Biochemist: The target is the TIR-like domain protein ThsB, from the bacterial Thoeris antiphage system, and the binder is a 66-residue minibinder.

Target sequence: MKKKIFVSFDFDNDKKLKDFIIGQSRLPDSPFEVIDNSLKEAAPERDWEVKANTAIKRSDIVIVMVGPQTYRAGGVLKEIKMARDADKKVVQVIGYKDGNYTAVPGAGQLYRWNWENLKKLLS

Starting binder: SRPKKALKSLRRLIKKNPDNILYKAYGKMLYEARGLSIEKQYKILAEEIDANFGISFEQFVFKYGQ

Predicted structure:
Amino acid sequence: MKKKIFVSFDFDNDKKLKDFIIGQSRLPDSPFEVIDNSLKEAAPERDWEVKANTAIKRSDIVIVMVGPQTYRAGGVLKEIKMARDADKKVVQVIGYKDGNYTAVPGAGQLYRWNWENLKKLLS
Amino acid sequence: SRPKKALKSLRRLIKKNPDNILYKAYGKMLYEARGLSIEKQYKILAEEIDANFGISFEQFVFKYGQ
């Protein structure tokens, strides 16, 4: 019914983006739901990787929320690899309207963040 | 004024939906901007709504609050 997405983001720099995308997922007209992002917050670093891999395998698509340093965020890079190893589609959504971002090489097609694009991608 | 009306509508939406994560995040932005002029508060929220949804502040509050 709703697409299940895994949201990958630069935990150290882009935490605010998670609240906005999770909040959007809970709107009544949302075509998607977010798999539990608390996995990163609840687990030590080693347990985090196992829990992230499990969540990615349960997802329909992995979305990278892209900021200026996302391309070198180790956790994001590991999650992209996990997604590829599980044959999951990966795409990127620009996290900041002011153009302050750098696309992550090999992380799929880049989209502007807006409701129309999210609905087209995830419907 | 348009800015005052939009901000009032958003505050009403936040109050009516205390458990909504998105509206809590917008409410936090309003709280952090509380010392600024009405015009600046409006601009801050309008920019974030546009960044998340690609629509105007007025379109957002009409769709979800009215």

Where do they meet?

Structural biologist: Binder helices 2, 3 and 4 cover a target helix bearing D19, F20, G23 and Q24, along with the target's nearby L27, D29, K97, W113 and W115. All structures and binding effects here are computed estimates that would need confirming by experiment.

Biochemist: Is the variant with Y26G and N52F predicted to improve on the start?

Structural biologist: No, it is a large step backward. Binder Y26 in helix 2 and N52 in helix 3 originally lie against target F20, and the N52 backbone hydrogen-bonds to target Q24 and W113. The variant cannot be placed reliably. Glycine removes a ring and may loosen the helix, but the two mutations' effects cannot be separated.

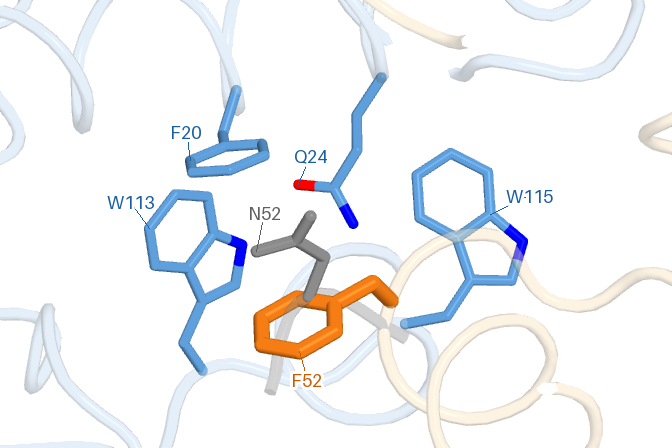
N52F is shown with the old side chain gray, the new one orange, and target F20, Q24, W113 and W115 blue. These views use one predicted model apiece and draw its polar contacts as dashes; the description keeps to bonds found in a majority of the models.

Biochemist: Does D50W sacrifice binding strength?

Structural biologist: Yes, predicted strength falls sharply. Binder D50 in helix 3 forms a salt bridge with target K97. Tryptophan offers bulk without the negative charge, which may be why no dependable complex emerges.

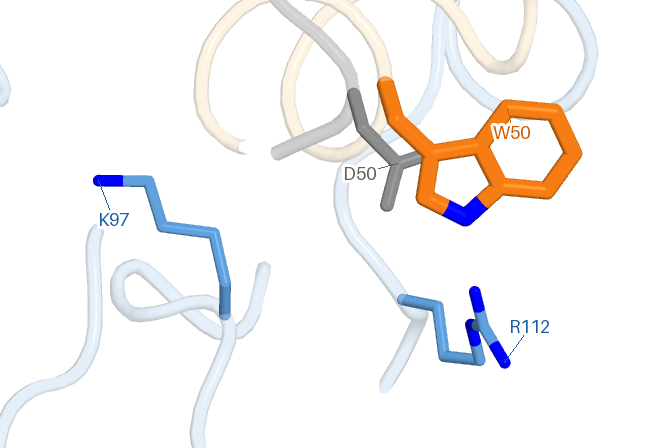
D50W is shown with target K97 and R112.

Biochemist: D50Y with N52M would impair recognition of the target. True?

Structural biologist: True, predicted recognition suffers. These helix 3 mutations replace the acid paired with target K97 and the small amide beside target F20. Losing the charge plausibly contributes, but the binding geometry is too uncertain to say what either new side chain does.

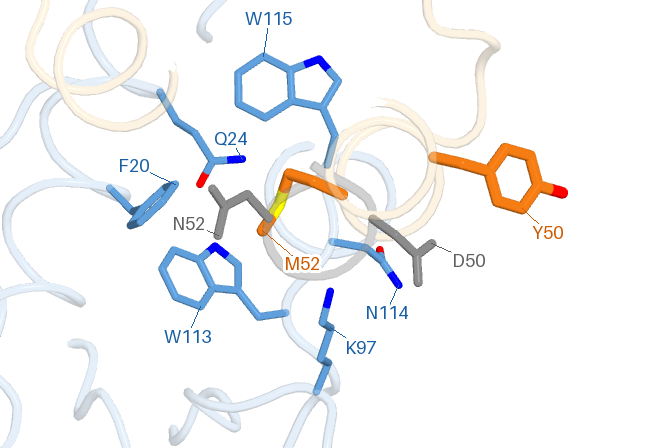
D50Y and N52M appear with target F20, Q24, K97 and W113.

Biochemist: Does A51K with F53T raise, lower or preserve binding?

Structural biologist: It lowers predicted binding. In helix 3, binder F53 rests against target Q24, L27 and W115, whereas threonine only grazes the last two. Binder K51 meets target W113 more fully than alanine does, and its backbone bonds to target Q24 and takes over F53's backbone bond with W115. Elsewhere, losses include the salt bridge to target K97, so the gains seem insufficient.

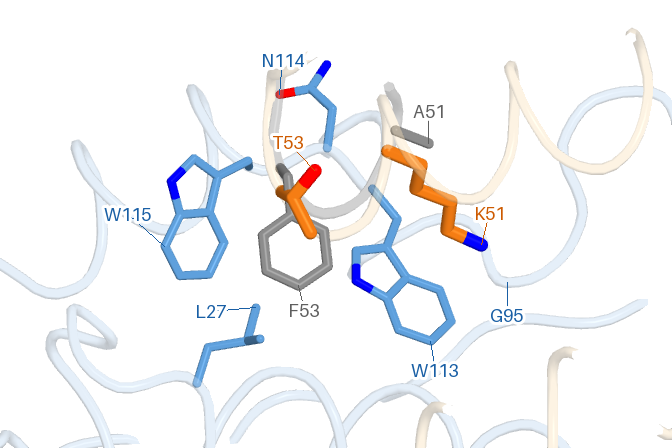
A51K and F53T appear with target L27, W113 and W115, the old binder laid onto the new pose.

Biochemist: Is L22T expected to improve on the best design so far?

Structural biologist: No, it falls far behind. Binder L22 in helix 2 spans target F20, G23 and L27. Glycine leaves room on a helix surface, and threonine is probably too short and polar to fill it, though its own contacts are unresolved.

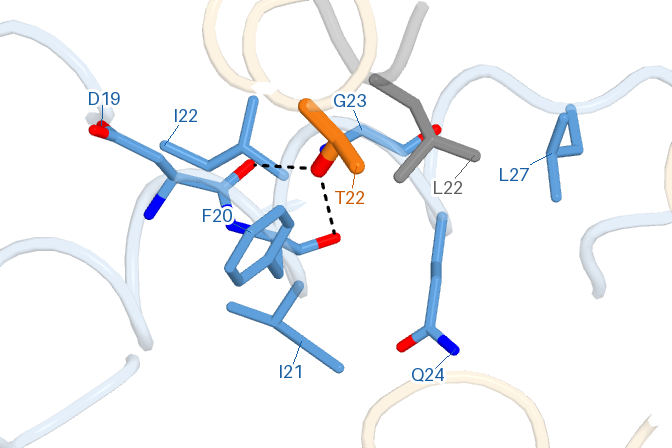
L22T is shown with target F20, G23, Q24 and L27.

Biochemist: Does Y64E cost binding strength?

Structural biologist: Yes, a great deal in the prediction. Binder Y64 in helix 4 leans on target L27 and D29 and hydrogen-bonds to D29 and W115. The variant has no trustworthy placement, perhaps because glutamate removes the ring and brings a negative charge toward D29.

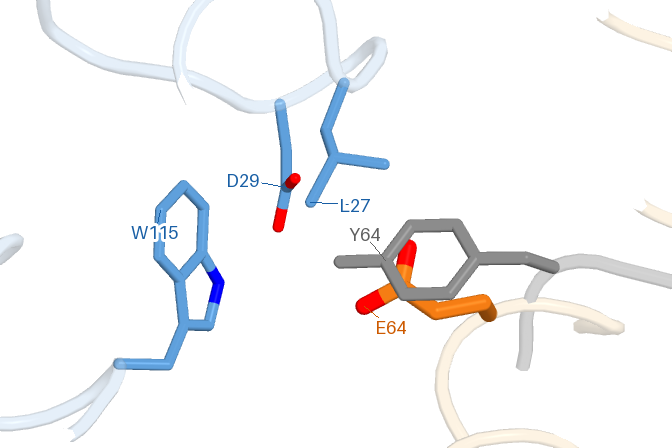
Y64E appears with target L27, D29 and W115.

Biochemist: Is it true that F53W would impair recognition?

Structural biologist: True, modelled recognition is severely impaired, and no clear binding mode remains. Tryptophan is still aromatic, so I infer that it fits poorly in the space binder F53 occupies among target Q24, L27 and W115.

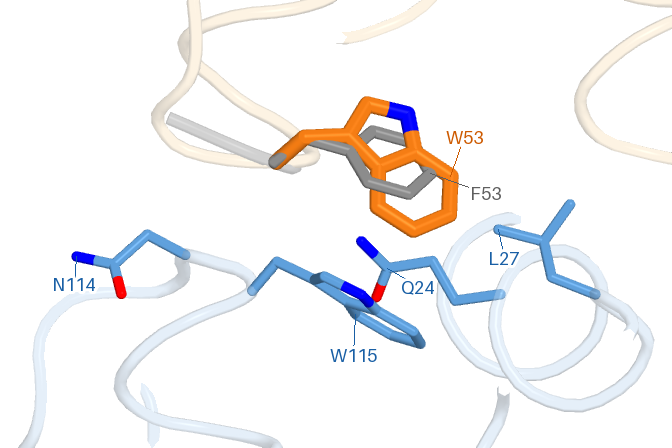
F53W is shown with target Q24, L27, N114 and W115.

Biochemist: Tell me whether A51M with F53I raises, lowers or preserves binding.

Structural biologist: It lowers computed binding. Binder A51 only skims target K97 and W113, while F53 is well engaged. Swapping that flat ring for a branched chain is the likelier cause, but neither mutation is isolated and the new contacts are uncertain.

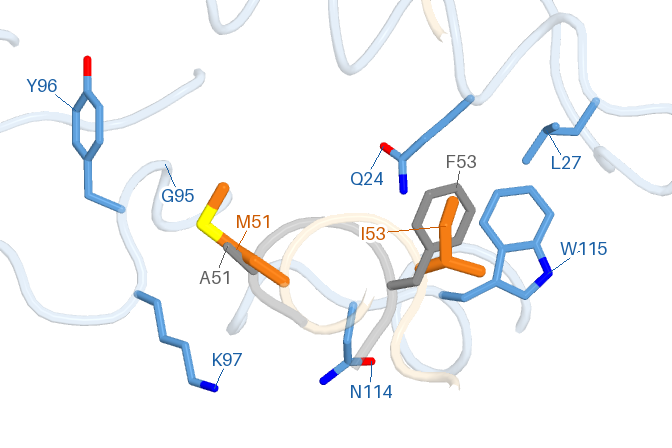
A51M and F53I appear with target Q24, L27, K97 and W115.

Biochemist: Is L22I with K63I a predicted improvement?

Structural biologist: No, it is a major setback, without a convincing bound arrangement. K63I removes the helix 4 charge that pairs with target D29, and L22I moves a side-chain branch toward the backbone, opposite target G23. Either could be responsible.

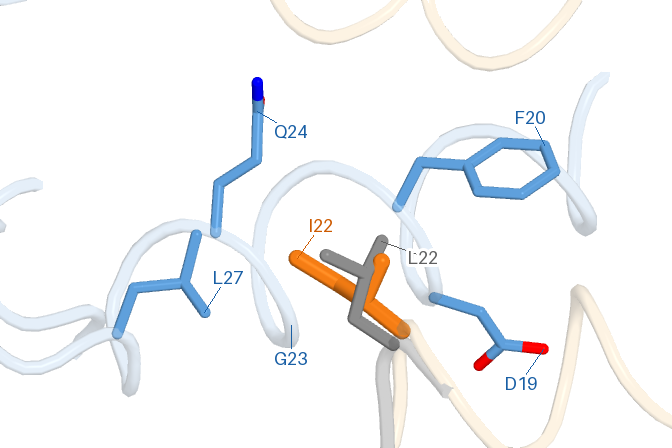
L22I appears with target F20, G23 and L27, the variant laid onto the earlier design's pose.

Biochemist: Does A25M sacrifice binding strength?

Structural biologist: No, predicted strength improves greatly. Binder A25 in helix 2 reaches only target F20, while methionine also reaches K16 and D19, probably covering surface that alanine leaves bare. Binder I21 gains contact with target I22 and binder K63 a salt bridge with target E116, although binder M29 eases off F20. A25M is carried forward in the best design so far.

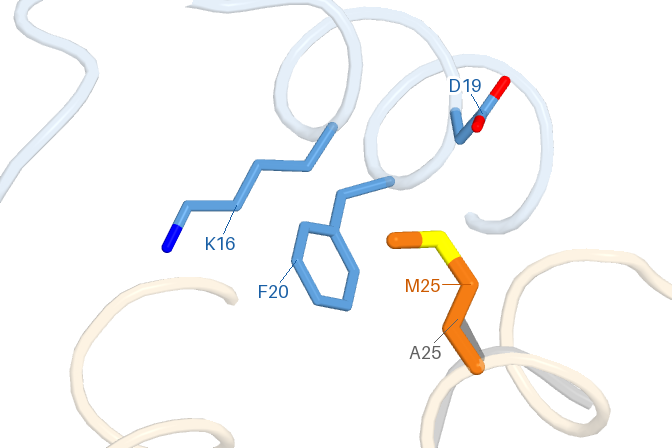
A25M is shown with target K16, D19 and F20.

Biochemist: Adding L22R would impair recognition. True?

Structural biologist: True, predicted recognition is far poorer. The binder finds no reliable position, presumably because a long, charged arginine suits the patch around target F20, G23 and L27 much less than leucine does.

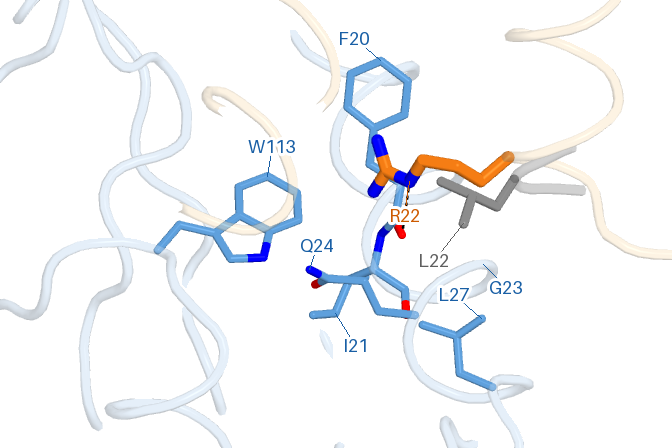
L22R appears with target F20, G23, Q24 and L27.

Biochemist: Does M29L with N52Q raise, lower or preserve binding?

Structural biologist: It lowers expected binding substantially. In binder helix 2, M29 brushes target F20, and leucine makes no lasting contact. Binder Q52 keeps target F20 and Q24, but rests against W113 without the former backbone bond. Binder A51 gains contact with target K97, while the bridge to target E116 disappears. These modest shifts do not readily explain so large a drop.

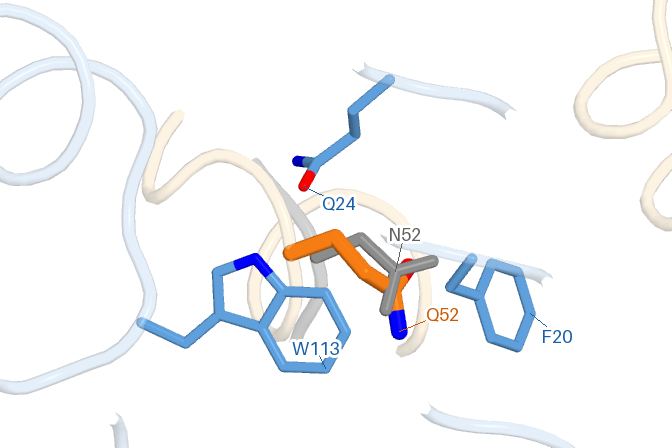
N52Q is shown with target F20, Q24 and W113.

Biochemist: Is D50L predicted to beat the best design so far?

Structural biologist: No, it is a long step backward. Leucine loses the salt bridge to target K97 and finds no stable partner. Binder E48 also leaves target F20, and the backbone bonds around target W113 and W115 rearrange. As with tryptophan and tyrosine here, the missing charge seems to matter.

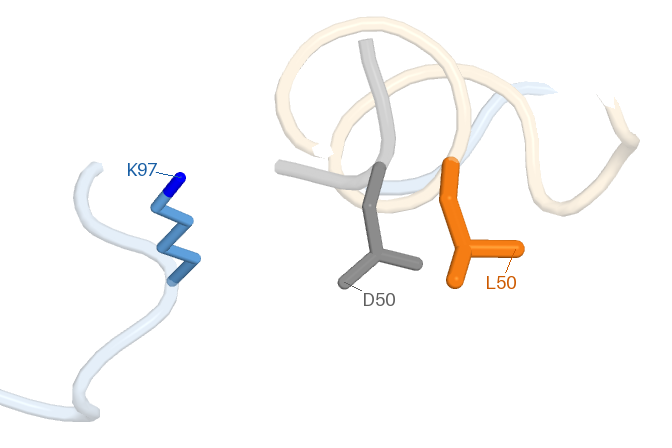
D50L appears with target K97.

Biochemist: Does Y26Q give up binding strength?

Structural biologist: Yes, the computed loss is large, and the complex is poorly defined. Binder Y26 sits against target F20, and glutamine, like glycine earlier, probably cannot replace that broad aromatic surface.

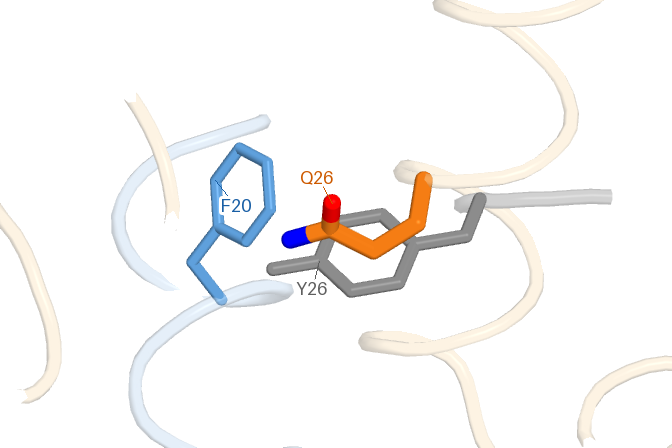
Y26Q is shown with target F20.

Biochemist: Suppose I say L22V would impair recognition. True?

Structural biologist: True, and heavily so in the prediction, with no settled docking geometry. Valine is nonpolar but shorter than leucine and branched nearer the backbone, suggesting that target F20, G23 and L27 select for shape as well as greasiness.

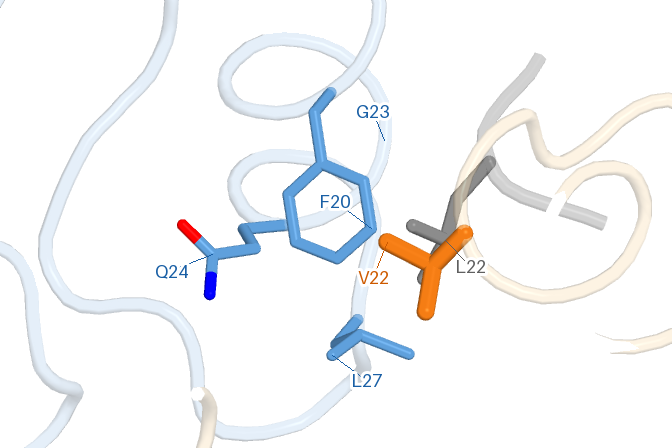
L22V appears with target F20, G23, Q24 and L27.

Biochemist: Does N52R raise, lower or preserve binding?

Structural biologist: It raises predicted binding. Binder R52 keeps the contact with target F20 and the backbone bond to Q24. It now lies along target W113 instead of bonding to it, hydrogen-bonds to the backbone of target G95, and takes over the backbone pairing with target W115 from binder F53. Binder Y26 and D50 lose some packing. Arginine's long stem and hydrogen-donating tip may give a reach that phenylalanine, methionine and glutamine lack, though those appear only alongside other mutations. N52R is kept with A25M.

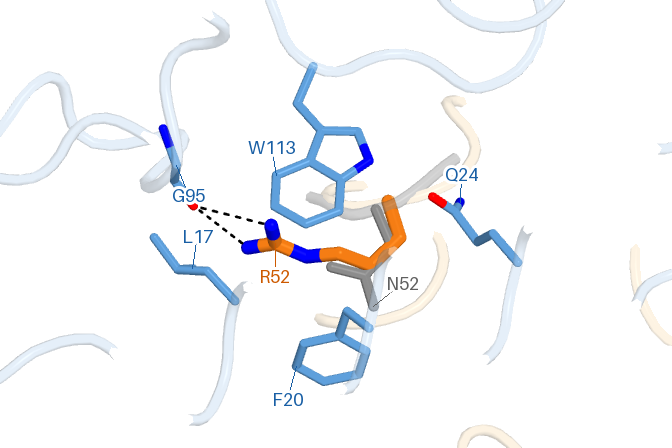
N52R is shown with target L17, F20, Q24, G95 and W113.

Biochemist: Is I21P with M25Q a predicted improvement on that design?

Structural biologist: Yes, an improvement, and both are kept. At the start of helix 2, where proline is often tolerated, binder P21 retains target D19 and I22 and adds R26. Binder Q25 gives up target K16 but stays against D19 and F20, now hydrogen-bonding to D19. In the preceding loop, the binder's own D19 and N20 gain hydrogen bonds to target R26 and G23, respectively. Binder Y23 leaves target L27, and the bridge to target E116 goes. The new polar contacts may outweigh those losses, but neither mutation can take sole credit.

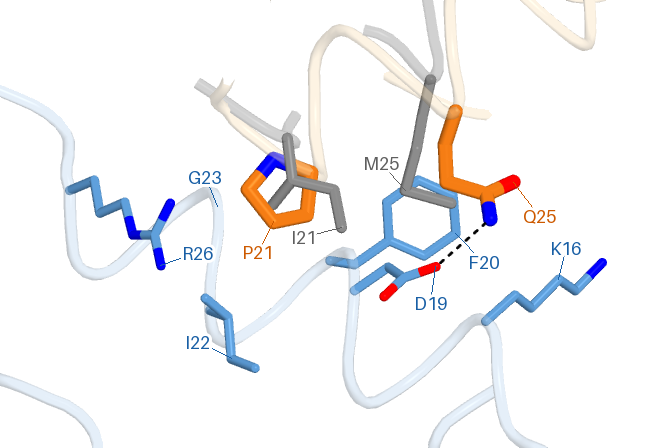
I21P and M25Q appear with target K16, D19, F20, I22, G23 and R26.

Biochemist: Which design ranks highest overall?

Structural biologist: The one carrying I21P, A25Q and N52R relative to the start. It is predicted to bind far better than the start, with a confidently modelled interface.

Its sequence: SRPKKALKSLRRLIKKNPDNPLYKQYGKMLYEARGLSIEKQYKILAEEIDARFGISFEQFVFKYGQ

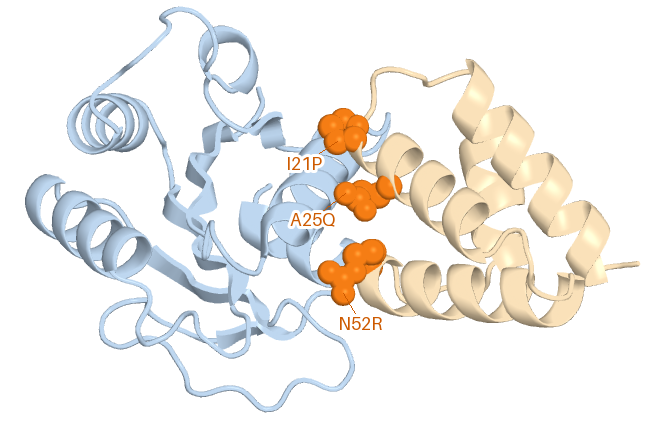
The whole final complex shows the target pale blue, the binder pale orange, and side chains differing from the start as orange spheres.

Biochemist: What does this target want from a binder?

Structural biologist: The predictions favor closely fitted nonpolar cover for target F20, G23, L27 and W115, supplied by binder L22, Y26, F53 and Y64. Around that core, they favor an acid at binder position 50 for target K97, and arginine at 52 to reach target W113 and G95. Binder position 25 does well with a longer side chain against target D19 and F20, either methionine or, together with proline at 21, glutamine. Binder K63 complements target D29, though its contribution is not isolated.

They argue against shortening or charging binder L22, removing the rings at 26 or 64, changing the size of F53, or giving up the negative charge at 50.